# A minibinder against a bacterial phage tail assembly protein

The starting design is a 91-residue minibinder that rests three strands, a helix and its N-terminal loop against the target, a phage tail assembly protein. All structures here are computed, and every outcome is a prediction from a modeled interface score, not a measurement.

Target sequence: MDKSRILTSNAPVAREVTFSDGTTETVHFKQVSAGQVRRWRAAEASSDEDERCFSMQRLVAASLCDADGKPVITEAESANLTPTGLTDLFPHVVAVAGIGADQKKSLPSADASTSAAS

Starting design: SDEDYKPFLFLLSDGTIVILQGERITKYPIANLTAEQAIEIVRKIAESMTEESRKIVEKLIEKFKKDKSLKGKKEFFRHFYLVQLDDYFNN

The two are predicted to dock like this:
Amino acid sequence: MDKSRILTSNAPVAREVTFSDGTTETVHFKQVSAGQVRRWRAAEASSDEDERCFSMQRLVAASLCDADGKPVITEAESANLTPTGLTDLFPHVVAVAGIGADQKKSLPSADASTSAAS
Amino acid sequence: SDEDYKPFLFLLSDGTIVILQGERITKYPIANLTAEQAIEIVRKIAESMTEESRKIVEKLIEKFKKDKSLKGKKEFFRHFYLVQLDDYFNN
Repeated sequence: MDKSRILTSNAPVAREVTFSDGTTETVHFKQVSAGQVRRWRAAEASSDEDERCFSMQRLVAASLCDADGKPVITEAESANLTPTGLTDLFPHVVAVAGIGADQKKSLPSADASTSAAS
Repeated sequence: SDEDYKPFLFLLSDGTIVILQGERITKYPIANLTAEQAIEIVRKIAESMTEESRKIVEKLIEKFKKDKSLKGKKEFFRHFYLVQLDDYFNN
């Protein structure tokens, strides 16, 4: 069986990133795997601070790439992200992953009264 | 418009919260928020959650009101973040 049939890959998504110093750059991110999202969620929920310490940084390493989809930093390098570097990049990682910000609010309750039987 | 999207809060290890709503990114150091501002932020985000999750959030707010120290405020945002994660991934 060809593994490409059951694995997904996503093209890099260009995002305009405004860094904490006020500069703006085009930075690329790819959608992280379902397993990486689930692992990140589990680590964030852990009562053990050591399990939480680098969960976001690892997710940045998995997502941050160049225009061709090649990783910009390794997982090991991500442990050395500055606090501002993490804060500037992580919102874009989760936006591209589809966590949170891509959900629209529910339509008004009048729309919910529209019969599905019609 | 960004207001058409559900807001989502991320709690970073440096004690900063980041709120993502559509394309809008808003950042707050927890130390800079009053207790009243923290409650308002959480209640606004909770409006987009299920009724079950909103009930849990109100219990967190009542607990937070009993300890408004910086430690209490950090615990408040951590517990809210976990409730929000559960609401998002289970609904």

The binder's strands place F10, L12, V18 and L20 on a largely nonpolar target surface that includes M56, F90, P91 and V94. Its third helix covers target W40, R41 and E44, while its N-terminal loop hydrogen-bonds to the backbone of target Q103 and K105. Each trial makes one binder mutation in the reference, meaning the best design so far.

## Trial 1: Y81M

Binder Y81, in the third helix, touches and hydrogen-bonds to target E44. With methionine here, predicted affinity rises, and the variant becomes the reference. M81 gives up the hydrogen bond but still touches E44 and also reaches target M56. Flexible nonpolar packing may be worth more here than the polar bond, though contacts in the binder's N-terminal loop also rearrange.

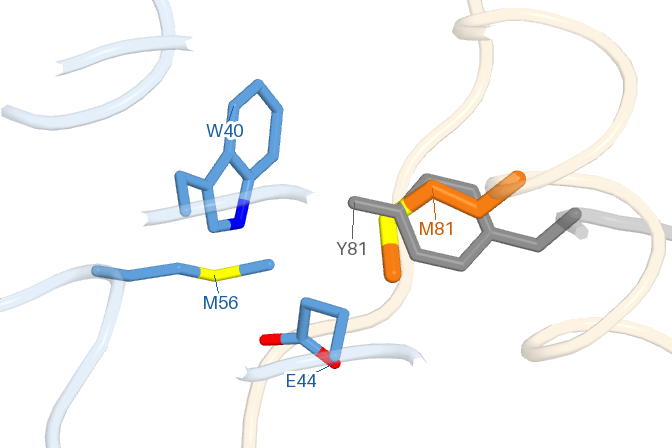
Y81M, with the old side chain in gray, the new one in orange and target W40, E44 and M56 in blue. Here and below, any dashes link polar atoms that lie close in one sampled model; the description keeps to bonds found in a majority of the models.

## Trial 2: F10Y

On the first strand, binder F10 sits against target F90, P91 and V94. The tyrosine variant is a poorer predicted binder and is set aside. Of those partners, Y10 keeps only F90, probably because its hydroxyl is hard to accommodate among nonpolar groups.

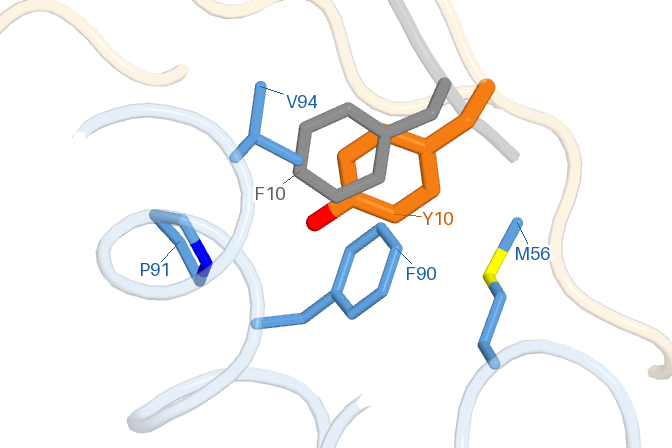
F10Y beside target M56, F90, P91 and V94.

## Trial 3: V18E

Glutamate replaces binder V18, a second-strand residue resting on target P91. Predicted affinity falls sharply, so valine stays. The variant cannot be placed reliably on the target, leaving its contacts unknown. Burying a charge against the proline ring is a plausible cost.

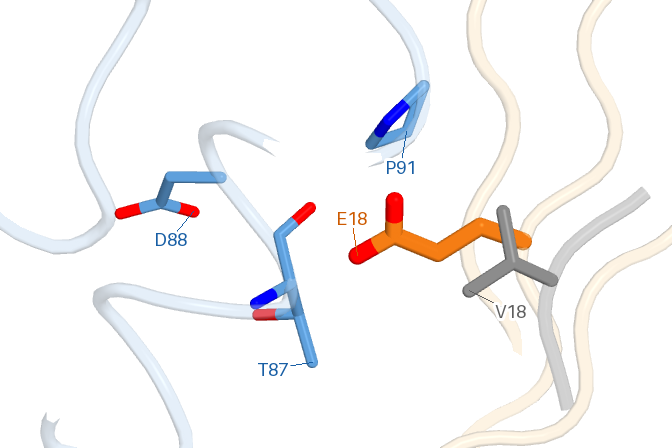
V18E near target T87, D88 and P91.

## Trial 4: F8L

In the reference, binder F8 extends from the first strand to target W40, V94 and I99. Leucine is superior by the score and is carried forward. L8 lies against target I99 and G100, and binder D4 regains its backbone bond to target K105. The smaller side chain may let this target loop settle more comfortably along the binder.

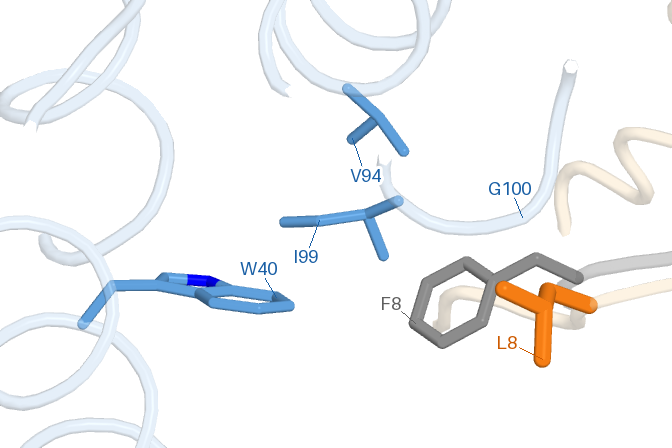
F8L with target W40, V94, I99 and G100.

## Trial 5: K6P

Binder K6, in the N-terminal loop, shares a backbone hydrogen bond with target Q103 and touches target K105. Proline is predicted to be very harmful and is not kept. P6 touches target Q103 and K104, but the backbone bond is gone. Proline lacks an amide hydrogen and restricts the backbone, either of which could disrupt the pairing.

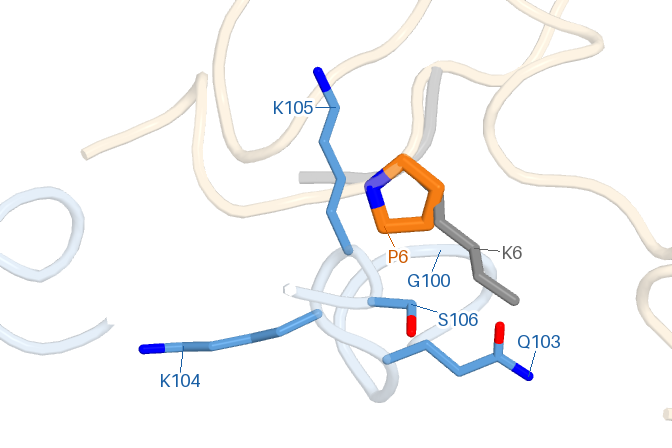
K6P alongside target Q103, K104 and K105.

## Trial 6: L12M

Binder L12, on the first strand, contacts target M56, L86 and T87. Methionine gives a better predicted binder, which becomes the reference. M12 keeps those partners and adds target F90, suggesting that a longer, unbranched chain reaches further into the nonpolar patch. Elsewhere, binder M81 loses contact with target E44, and binder R78 stops pressing against target R52.

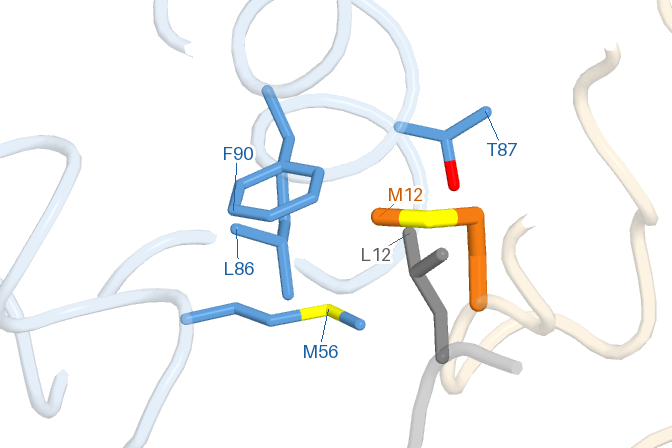
L12M among target M56, L86, T87 and F90.

## Trial 7: L20W

On the second strand, binder L20 meets target V94 and A95. Tryptophan is far inferior by the score, and the reference stands. W20 touches target A95 and G100 but loses V94. The bulky ring probably cannot fit where leucine sits.

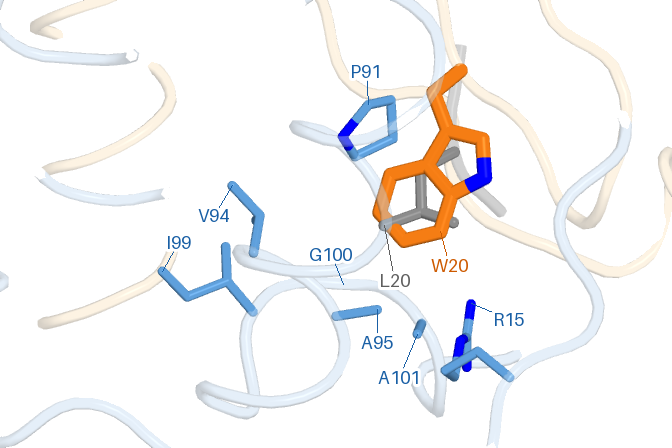
L20W near target V94, A95 and G100.

## Trial 8: V18I

Isoleucine adds a carbon to binder V18, which lies on target P91. Predicted affinity is about the same, and valine is retained. I18 reaches target T87 as well as P91, so there seems to be room for a little more nonpolar bulk, without a clear reward.

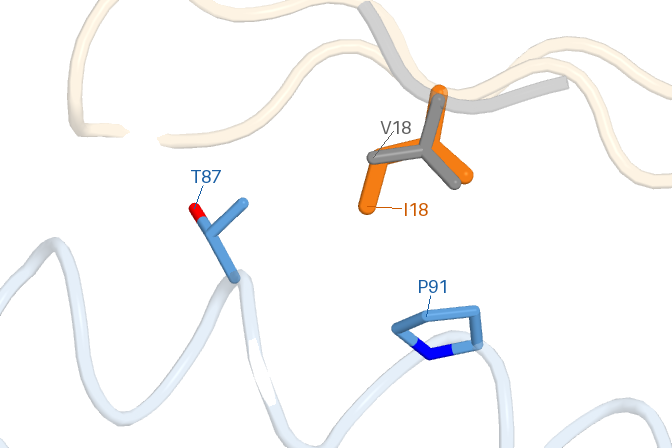
V18I with target T87 and P91.

## Trial 9: V18E

Glutamate again replaces binder V18 over target P91, now in a reference that includes F8L and L12M. The result is a much poorer predicted binder and is dropped. As in trial 3, no dependable arrangement of the complex emerges. Since isoleucine is tolerated, charge is a likelier cause than size.

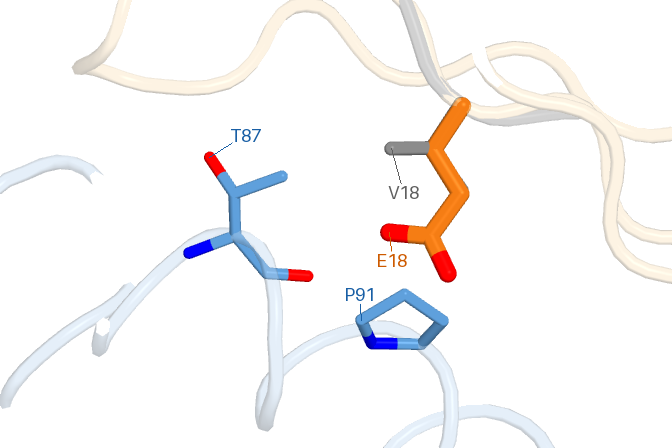
V18E laid onto the earlier design's pose, with target T87 and P91.

## Trial 10: S13D

Binder S13, in the loop after the first strand, only grazes target P83 and L86. Aspartate is predicted to be harmless but no real help, so it is not adopted. D13 hydrogen-bonds to target Q57 and contacts L86. The new bond may merely repay the cost of taking water away from the carboxylate.

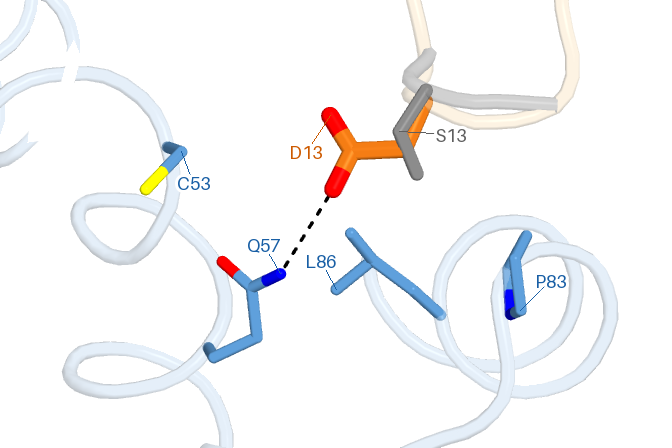
S13D near target C53, Q57, P83 and L86.

## Trial 11: S13M

Methionine replaces the same binder serine, at the fringe of target P83 and L86. The variant is roughly level by the score, and serine remains. M13 lies against target C53 and P83. With neither a charged nor a nonpolar replacement making a difference, this position appears peripheral.

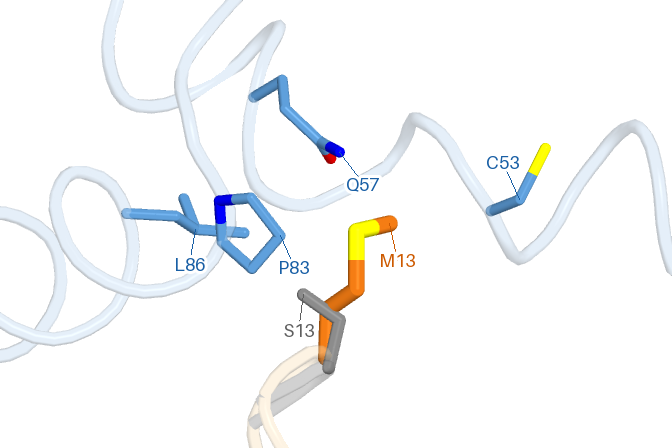
S13M beside target C53, Q57, P83 and L86.

## Trial 12: R78W

Binder R78, in the third helix, sits close to another positive charge, target R52. With tryptophan, predicted affinity falls steeply, and arginine is kept. W78 finds no lasting partner on the target, the binder shifts, and its M81 loses target M56. Any relief from charge repulsion seems to be outweighed by the disturbed fit.

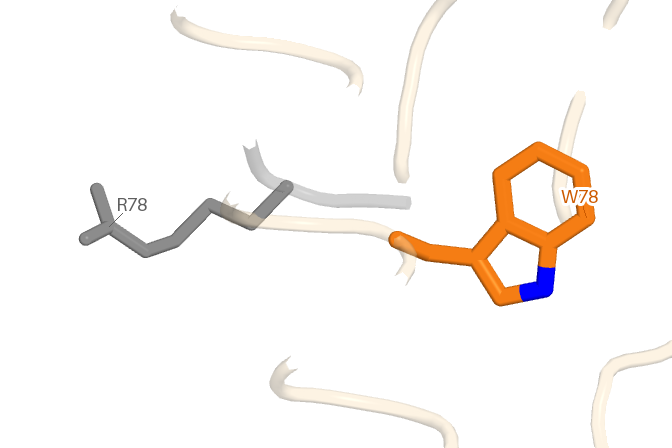
R78W, with the old binder laid onto the new pose and no target residue close enough to draw.

## Trial 13: R78F

Phenylalanine takes the place of binder R78, next to target R52. This mutation is predicted to be strongly harmful and is discarded. F78 rests against R52, while binder F89 loses target I99. These modest changes do not explain so large a drop, though both trials suggest that aromatic rings suit the position poorly.

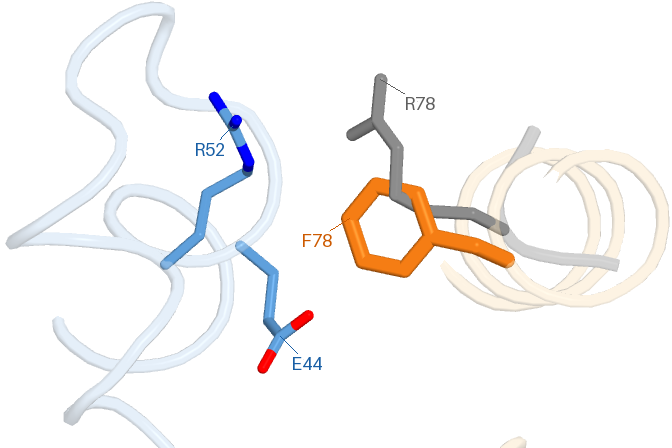
R78F with target E44 and R52.

## Trial 14: L20Y

Tyrosine replaces binder L20 against target V94 and A95. The variant is a far poorer predicted binder, so leucine stays. Y20 keeps only A95. Like tryptophan, it loses V94, which points to a site shaped for a compact aliphatic side chain.

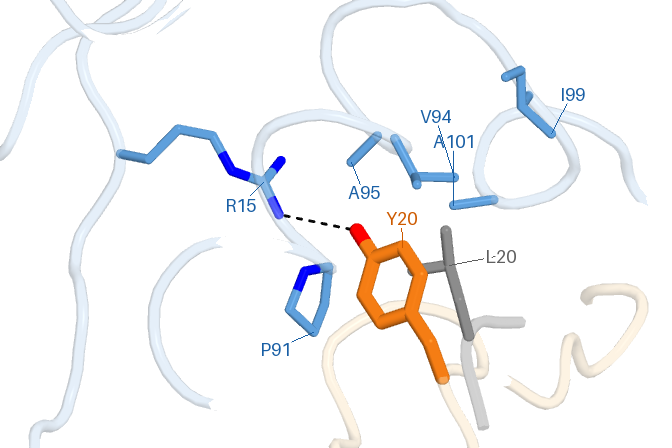
L20Y near target P91, V94 and A95.

## Trial 15: L20I

Binder L20, in contact with target V94 and A95, becomes its isomer isoleucine. Predicted affinity hardly moves, and the reference is unchanged. I20 holds V94 and trades A95 for target P91, while the binder's N-terminal loop rearranges its backbone bonds. Keeping V94 may be what separates isoleucine from the aromatic replacements.

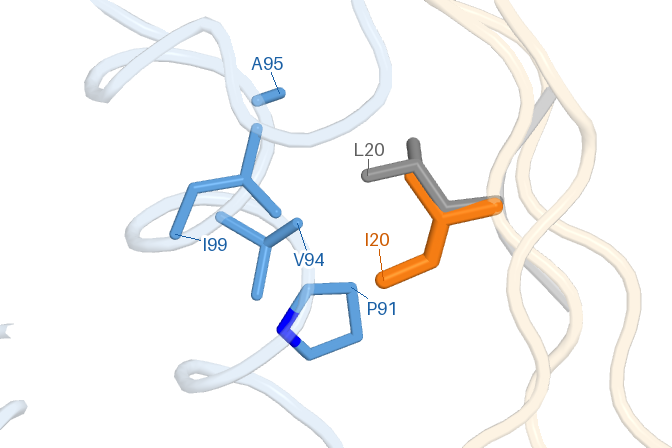
L20I with target P91, V94, A95 and I99.

## Trial 16: D14A

Binder D14, a loop residue, touches target P83 and T87 and hydrogen-bonds to the latter. Alanine is about equal by the score and is not carried forward. A14 retains only P83, so the bond to T87 probably contributes little, perhaps because water can replace it.

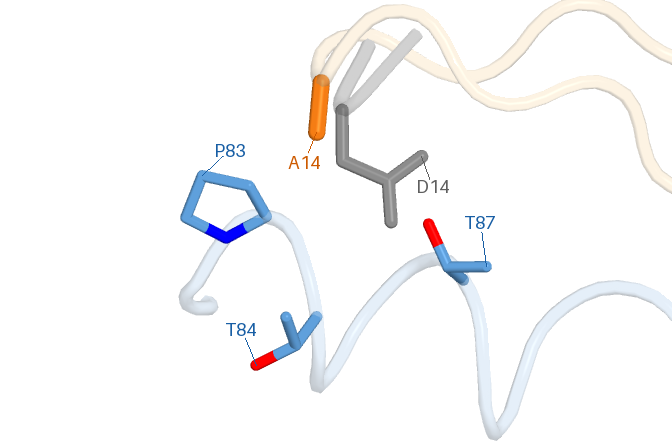
D14A beside target P83, T84 and T87.

## The final design

The best design is the reference from trial 6, which carries Y81M, F8L and L12M. It is a far better predicted binder than the start, and its interface is modeled with confidence.

Final design: SDEDYKPLLFLMSDGTIVILQGERITKYPIANLTAEQAIEIVRKIAESMTEESRKIVEKLIEKFKKDKSLKGKKEFFRHFMLVQLDDYFNN

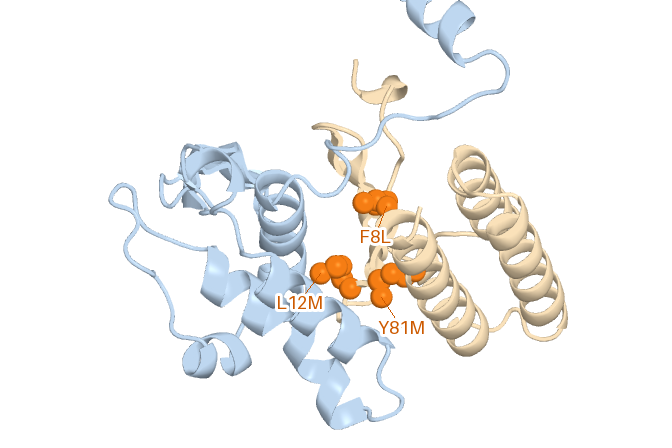
The final complex, with the target in pale blue, the binder in pale orange and the side chains that differ from the start as orange spheres.

## What this target wants from a binder

The predictions favor closely fitted nonpolar side chains on the binder's strands: leucine at 8 against target I99, phenylalanine at 10 against target W40, F90 and V94, and methionine at 12 reaching target M56 and F90. Valine or isoleucine suits binder position 18 over target P91, and leucine or isoleucine suits position 20 against target V94.

On the binder's third helix, they favor methionine at 81 against target M56, and arginine over an aromatic ring at 78, despite nearby target R52. Binder L85, Y88 and F89 also line the interface, and binder K27 forms a salt bridge with target D88, but these positions are untested.

The changes to avoid, by these predictions, are a ring hydroxyl at binder position 10, a negative charge at 18, aromatic bulk at 20 or 78, and proline at 6, where the backbone pairs with target Q103. Binder positions 13 and 14 tolerate the substitutions tried, and gaining or losing a hydrogen bond there leaves predicted affinity about the same.